Researcher: The target is a Roadblock/LAMTOR2 domain-containing protein from Verrucomicrobiota.

Target sequence: MFENIELSELEERGFIGAIACSSNGTVIESTSDDLEVFGSVLSYISQVADMIGEPFGMDSIEEVHLESANTKAVCIPQEEECLGMLCHSRANVDEILGELLT

Starting nanobody, numbered sequentially: QVQLQESGGGVVGPGGSLRLACAFSGRSLRLFPMAWFRQTPGEERDFVAAIKANGGSTSYGDFVEGRFTITRDNAKNTVNLQMNFLKPEDTADYYCAAKSVLNFDPDDLYWGQGTQVTVSS

Structure prediction before any mutation:
């Protein structure tokens, strides 16, 4: 009973793409071929988030969200990989991310 | 690279209980919705239970009738199916399945090898 999600419907809602990379930047899986640059920085994003959060007792950073006027990016760190998602700023990131993980 | 291995199947009397385990490796389990299916010879696989990657949201096939519980332990990379009040109709091969979160083909799943559950008097 996994839900069927159409990529084109997500794109209409502002989804740009998603990518999973190993901790060394190697692409594991991607929704398109043009996400490698984003994928290559996911482990660095995770490391900076850990450095920022440590003094404040933020244990096990679960999600990193970056927002600009036109684009949103999400990094979901794991032990040996990171998931990255890019969306247009109009997107409901939490809704789209929840649908990808169902 | 993703690998699934089921265990915990066996023979039990009607009304008995079994706990199935699915060992997940190769990727981080937190990023994968997981499910159990079952199959009798000559039939297609039937949906038993599913659990979302990001939390405790679960769903069950109608025949489960509140008797089974799916859980996940992302730290141990395992998913379990607790089966209570087993009936002869529950006799089947039980398969663990994982969904690729970035593959939009709903039929493109990773599968384990299965574990046999037999309920007999």
């Amino acid at each position: 009973m996994f839900e069927n999600i159409e990529l084109s419907e997500l794109e209409e809602r502002g989804f740009i793409g998603a990518i999973a990379c190993s901790s060394n930047g190697t692409v594991i899986e991607s929704t398109s071929d043009d996400l490698e640059v984003f994928g290559s920085v996911l482990s660095y994003i995770s490391q900076v988030a850990d450095m920022i959060g440590e003094p404040f007792g933020m244990d096990s950073i679960e999600e990193v969200h970056l927002e600009s006027a036109n684009t949103k990016a999400v990094c979901i760190p794991q032990e040996e990989e990171c998931l990255g998602m890019l969306c247009h700023s109009r997107a409901n990131v939490d809704e789209i991310l929840g649908e990808l993980l169902t | 690279q993703v690998q699934l291995q089921e265990s915990g199947g066996g023979v039990v009397g009607p009304g008995g209980s079994l706990r199935l385990a699915c060992a997940f490796s190769g990727r981080s389990l937190r990023l994968f919705p997981m499910a159990w299916f079952r199959q009798t010879p000559g039939e297609e696989r039937d949906f038993v239970a599913a659990i979302k990657a990001n939390g405790g949201s679960t769903s069950y096939g109608d025949f489960v009738e509140g008797r089974f519980t799916i859980t996940r332990d992302n730290a141990k990379n395992t998913v379990n199916l607790q089966m209570n009040f087993l009936k002869p109709e529950d006799t089947a091969d039980y398969y663990c399945a994982a969904k690729s979160v970035l593959n939009f083909d709903p039929d493109d799943l990773y599968w384990g090898q299965g574990t046999q559950v037999t309920v007999s008097s």

All structures and binding outcomes here are computed predictions, not measurements.

The first mutant carries A53W and K99R. In CDR2, A53 touches target L101 and shares a backbone hydrogen bond with it; in CDR3, K99 lies against target F2. What happens?

Modeller: It underperforms the starting design in silico, so that remains the reference. Both positions keep their partners, but the backbone bond disappears, as does binder N54's contact with target L101, which may explain the decline.

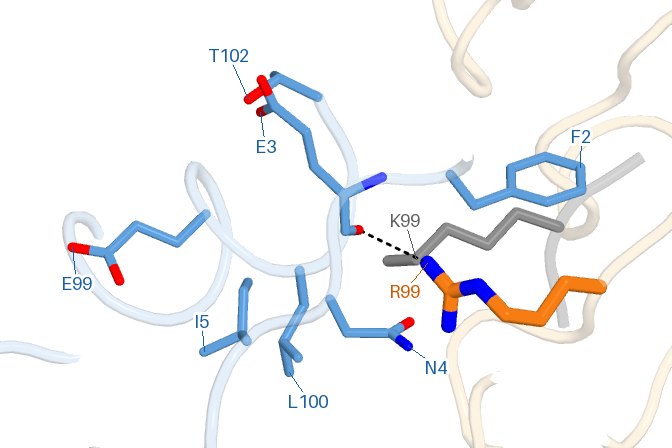
K99R near target F2, with old side chains gray, new ones orange and target residues blue. These views use one predicted model apiece and draw its polar contacts as dashes; only those that persist from model to model count as bonds in the text.

Researcher: And L31M, K99I, L102H and P106V? CDR1's L31 meets target Q78, E81 and L83. In CDR3, K99 meets target F2, P106 meets N4, and L102 covers A18, I19, A20, E29, T31 and L83.

Modeller: The modelled interface deteriorates sharply, with no reliable placement. Polar histidine on a largely hydrophobic patch is one suspect.

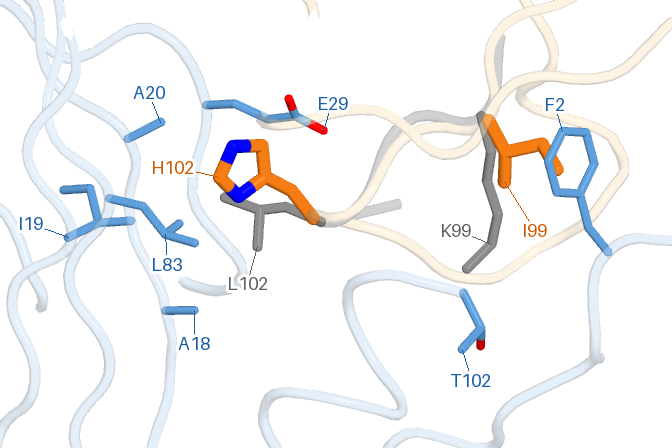
L102H and K99I near target A20 and F2, overlaid on the earlier pose.

Researcher: What about R30M with L31K? Both original CDR1 residues touch target Q78.

Modeller: This underperforms badly in silico, and its position is uncertain. Lysine may put an unwelcome charge beside target L83.

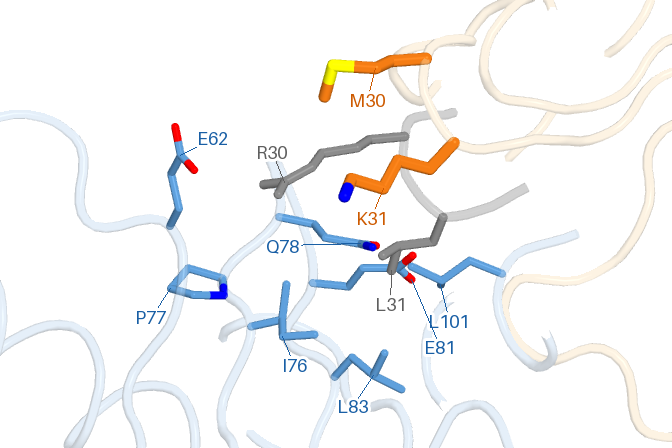
L31K and R30M near target Q78 and L83.

Researcher: Next are L31F, A53W, N103S and L109I. L31 sits by target Q78, E81 and L83, and A53 by L101. In CDR3, N103 grazes target E29 and L109 touches F2.

Modeller: The modelled interface improves, making this the reference. F31 additionally reaches target I76, W53 hydrogen-bonds to target L101's backbone, and binder A97 now meets target F2. The larger rings plausibly cover more hydrophobic surface, though no mutation is isolated.

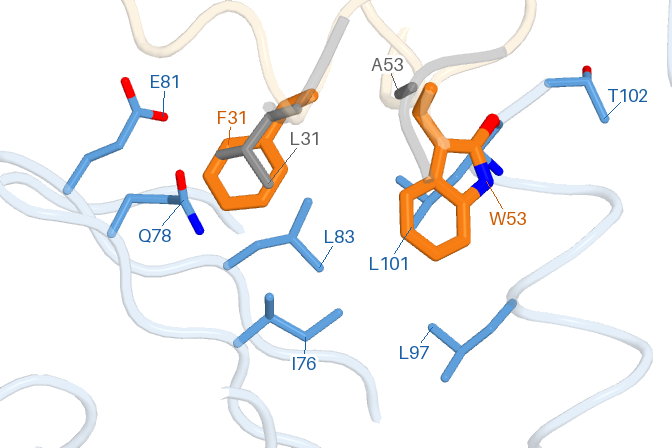
L31F and A53W near target I76 and L101.

Researcher: S103 only brushes target E29. How does S103Y fare?

Modeller: Far below the reference in silico, without a dependable binding position. So slight a contact doesn't explain that; perhaps the ring disturbs the loop.

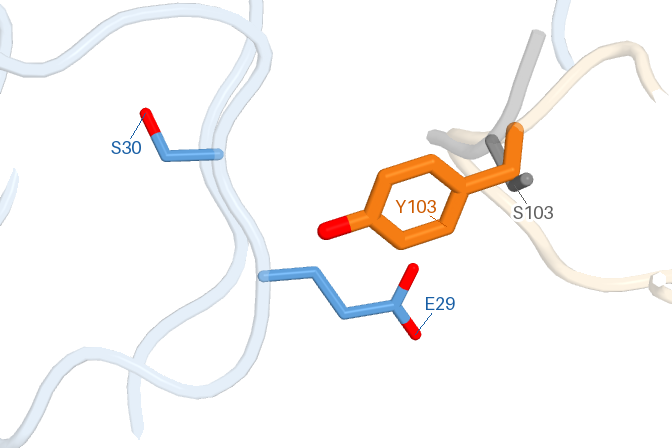
S103Y near target E29 and S30.

Researcher: And R30S with F31T? R30 touches target Q78 and now forms a salt bridge with E63, while F31 spans target I76, Q78, E81 and L83.

Modeller: The modelled interface deteriorates. S30 hydrogen-bonds to target Q78, but the salt bridge goes, and T31 retains only Q78. Threonine is probably too short for the hydrophobic patch.

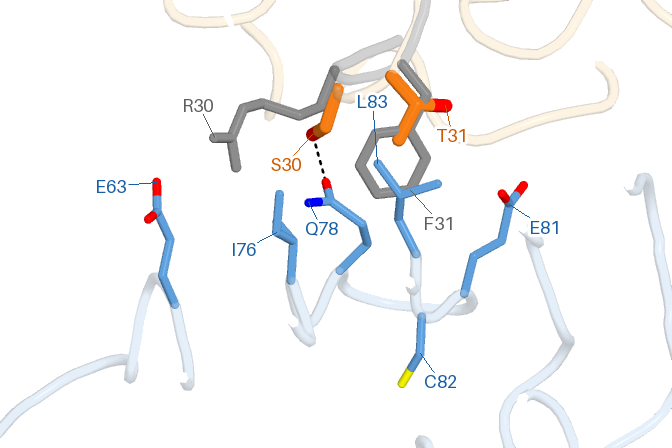
F31T and R30S near target Q78 and E63.

Researcher: What if F31Y alone changes the ring beside target I76 and L83?

Modeller: It underperforms heavily in silico, with no trustworthy pose. The only addition is a hydroxyl, which presumably lacks room or a hydrogen-bonding partner.

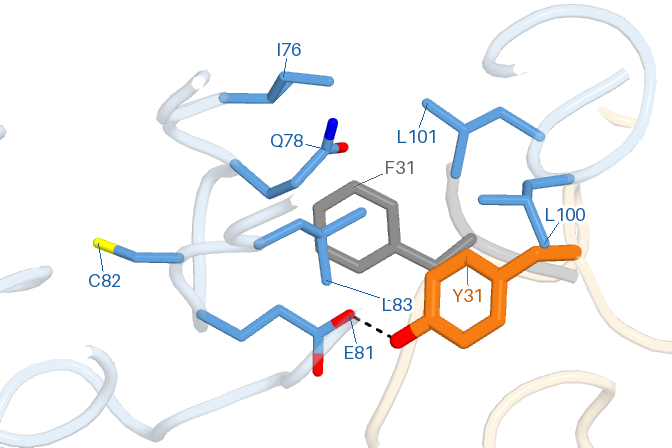
F31Y near target I76 and L83.

Researcher: Take L102G with F104H. L102 covers the strand around target A20, and CDR3's F104 rests against target I5, L7, L10 and L100.

Modeller: The modelled interface deteriorates severely, and placement becomes unreliable. Glycine removes one hydrophobic side chain and histidine makes the other polar, likely weakening both anchors.

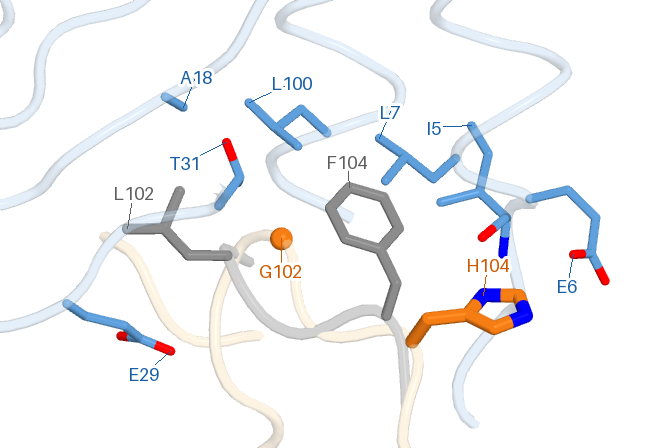
L102G and F104H near target A18 and L7, overlaid on the earlier pose.

Researcher: How about F31Q and W53S, replacing the rings against target I76 and L101, respectively?

Modeller: The pair greatly underperforms in silico, with no convincing pose. Glutamine on a greasy patch is the likelier problem, since the starting design manages with a small residue at 53.

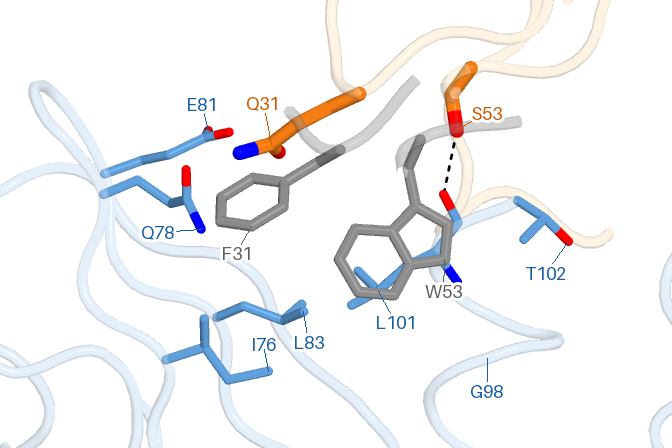
F31Q and W53S near target I76 and L101.

Researcher: And L102S alone, where leucine contacts target A18, I19, A20 and L83?

Modeller: Again the modelled interface deteriorates drastically, leaving the pose uncertain. This isolates the leucine's importance: small, polar serine probably cannot fill that hydrophobic site.

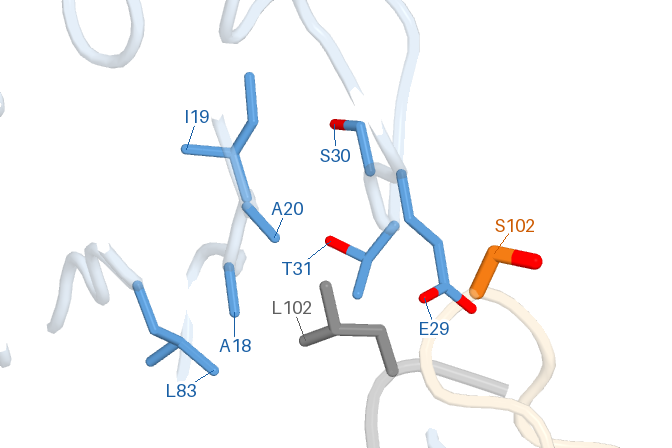
L102S near target A20 and L83, overlaid on the earlier pose.

Researcher: Now R30S, F31Y, S100T and V101E. R30 pairs with target E63 and F31 touches I76. In CDR3, S100 hydrogen-bonds to target E29, and V101 touches target L100 and L101.

Modeller: In silico it underperforms by a wide margin and finds no credible placement. F31Y does that alone, so we learn little about the others.

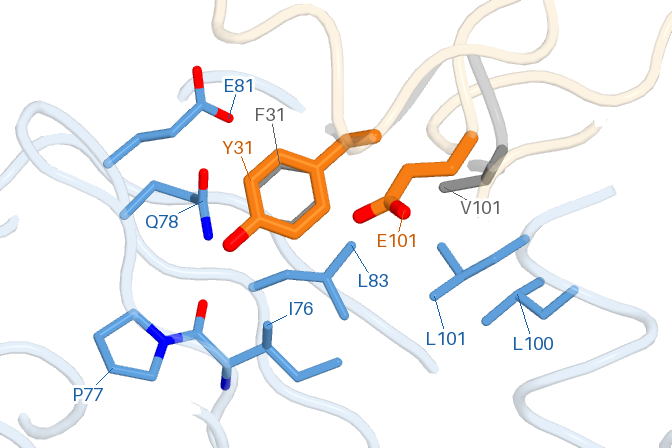
F31Y and V101E near target I76 and L100, overlaid on the earlier pose.

Researcher: What of W53F with S100L? W53 hydrogen-bonds to target L101's backbone, and S100 to target E29.

Modeller: The modelled interface deteriorates steeply, with no settled pose. Neither new side chain can donate a hydrogen bond, and leucine may also crowd the glutamate.

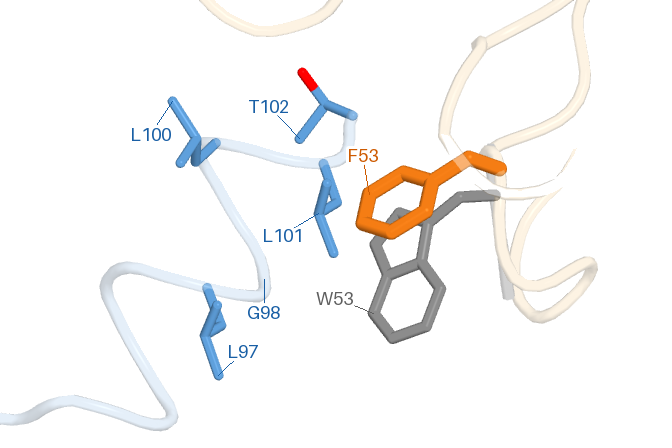
W53F near target L101, overlaid on the earlier pose.

Researcher: Consider L29F, F31L, W53A and G56D. L29 and G56 have no consistent target contacts; F31 and W53 touch target I76 and L101, respectively.

Modeller: It roughly ties in silico, so the reference stays. L31 misses target I76, A53 only skims L101, and F29 and D56 make no lasting contact. Binder S28 gains a hydrogen bond to target E81, perhaps compensating. The two rings appear dispensable in this combination.

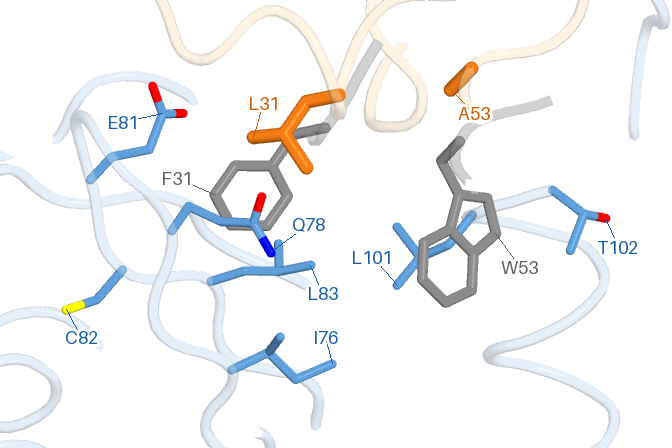
F31L and W53A near target Q78 and L101.

Researcher: And R30K, W53D, A97V and F104P? R30 pairs with target E63, W53 touches L101, CDR3's A97 meets F2, and F104 covers I5, L7, L10 and L100.

Modeller: This mutant underperforms in silico. K30 lies along target I76 and Q78, and V97 keeps F2, but D53 and P104 lose steady contact. The abandoned hydrophobic surfaces probably account for it.

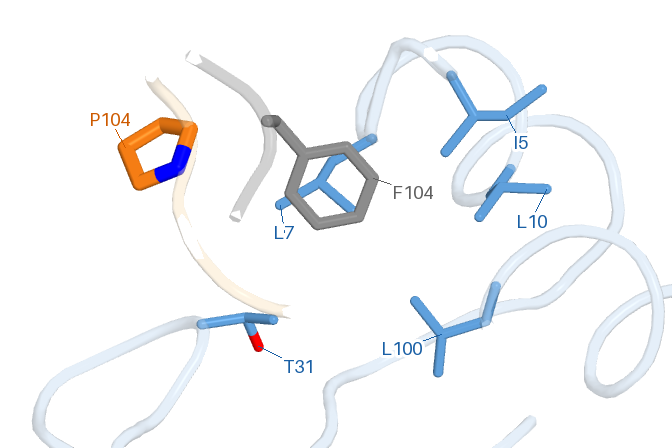
F104P near target I5, L7 and L10.

Researcher: What does A97Y do, where alanine touches target F2?

Modeller: The modelled interface deteriorates substantially. Y97 still touches target F2, but binder I109 loses it, and W53 loses its bond to target L101. Despite new hydrogen bonds from binder R30, the bulky ring seems to displace its neighbors.

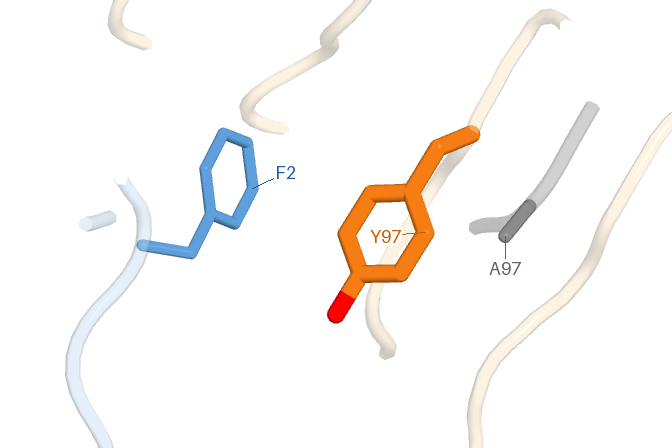
A97Y beside target F2.

Researcher: How about R30K with P33A? R30 contacts target E63 and Q78; CDR1's P33 touches target F2 and T102.

Modeller: It outperforms the reference in silico and replaces it. K30 trades the salt bridge for contact with target I76, keeping Q78, while A33 retains only F2. Removing proline might relax the loop, but either mutation could be responsible.

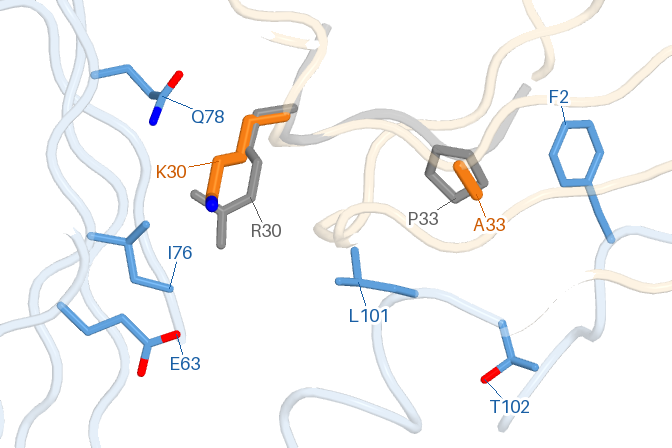
R30K and P33A near target I76 and F2.

Researcher: Then M34L, V101M, S103P and P106F? M34 grazes target F2, V101 touches L100 and L101, S103 brushes E29, and P106 meets N4.

Modeller: The modelled interface deteriorates dramatically, with no reliable pose. Adding one proline and removing another could reshape CDR3 around its hydrophobic anchors.

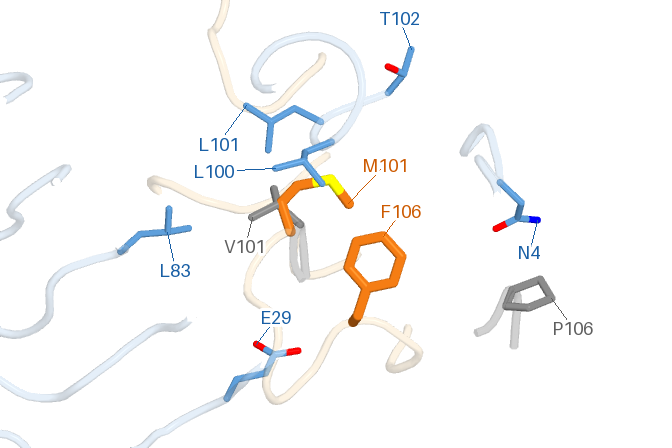
P106F and V101M near target N4 and L100, overlaid on the earlier pose.

Researcher: And A33S, where alanine lies against target F2?

Modeller: The modelled interface improves, and this becomes the reference. S33 still touches target F2 and gains no partner, so the contacts leave the benefit unexplained.

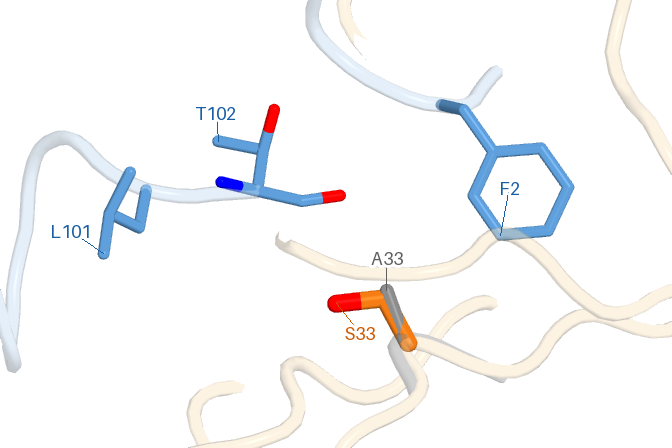
A33S near target F2.

Researcher: Which design is best overall?

Modeller: That one, carrying R30K, L31F, P33S, A53W, N103S and L109I. It far outperforms the start in silico, with a confidently predicted interface.

Final sequence: QVQLQESGGGVVGPGGSLRLACAFSGRSLKFFSMAWFRQTPGEERDFVAAIKWNGGSTSYGDFVEGRFTITRDNAKNTVNLQMNFLKPEDTADYYCAAKSVLSFDPDDIYWGQGTQVTVSS

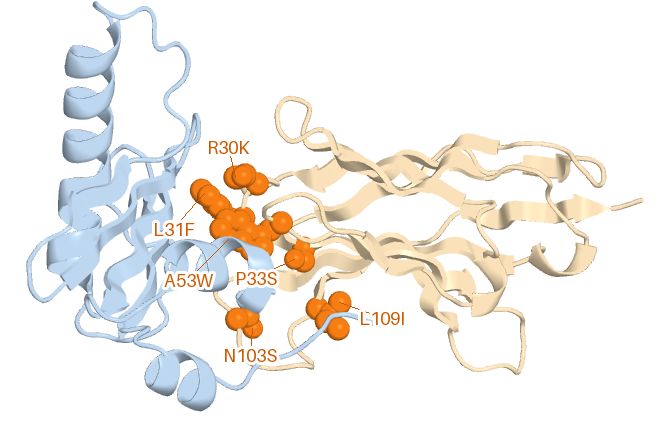
The final complex, with the target pale blue, the binder pale orange and side chains changed from the start as orange spheres.

Researcher: What does this target want from a binder?

Modeller: The predictions favor hydrophobic anchors: binder L102 on the strand around target A20, F104 against target I5, L7 and L10, and phenylalanine or leucine at 31, by target Q78 and L83. Binder W53 covers target I76, L97 and L101 in the final model, though alanine can serve there.

Around target F2, they favor small residues, with serine at binder 33 and alanine at 97. The favored design also keeps polar links, from binder R27 to target E29 and E81, S100 to E29, and K52 to E3. The predictions argue against polar side chains at binder 31 and 102, stripping the ring from 104, and bulky tyrosine at 97 or 103.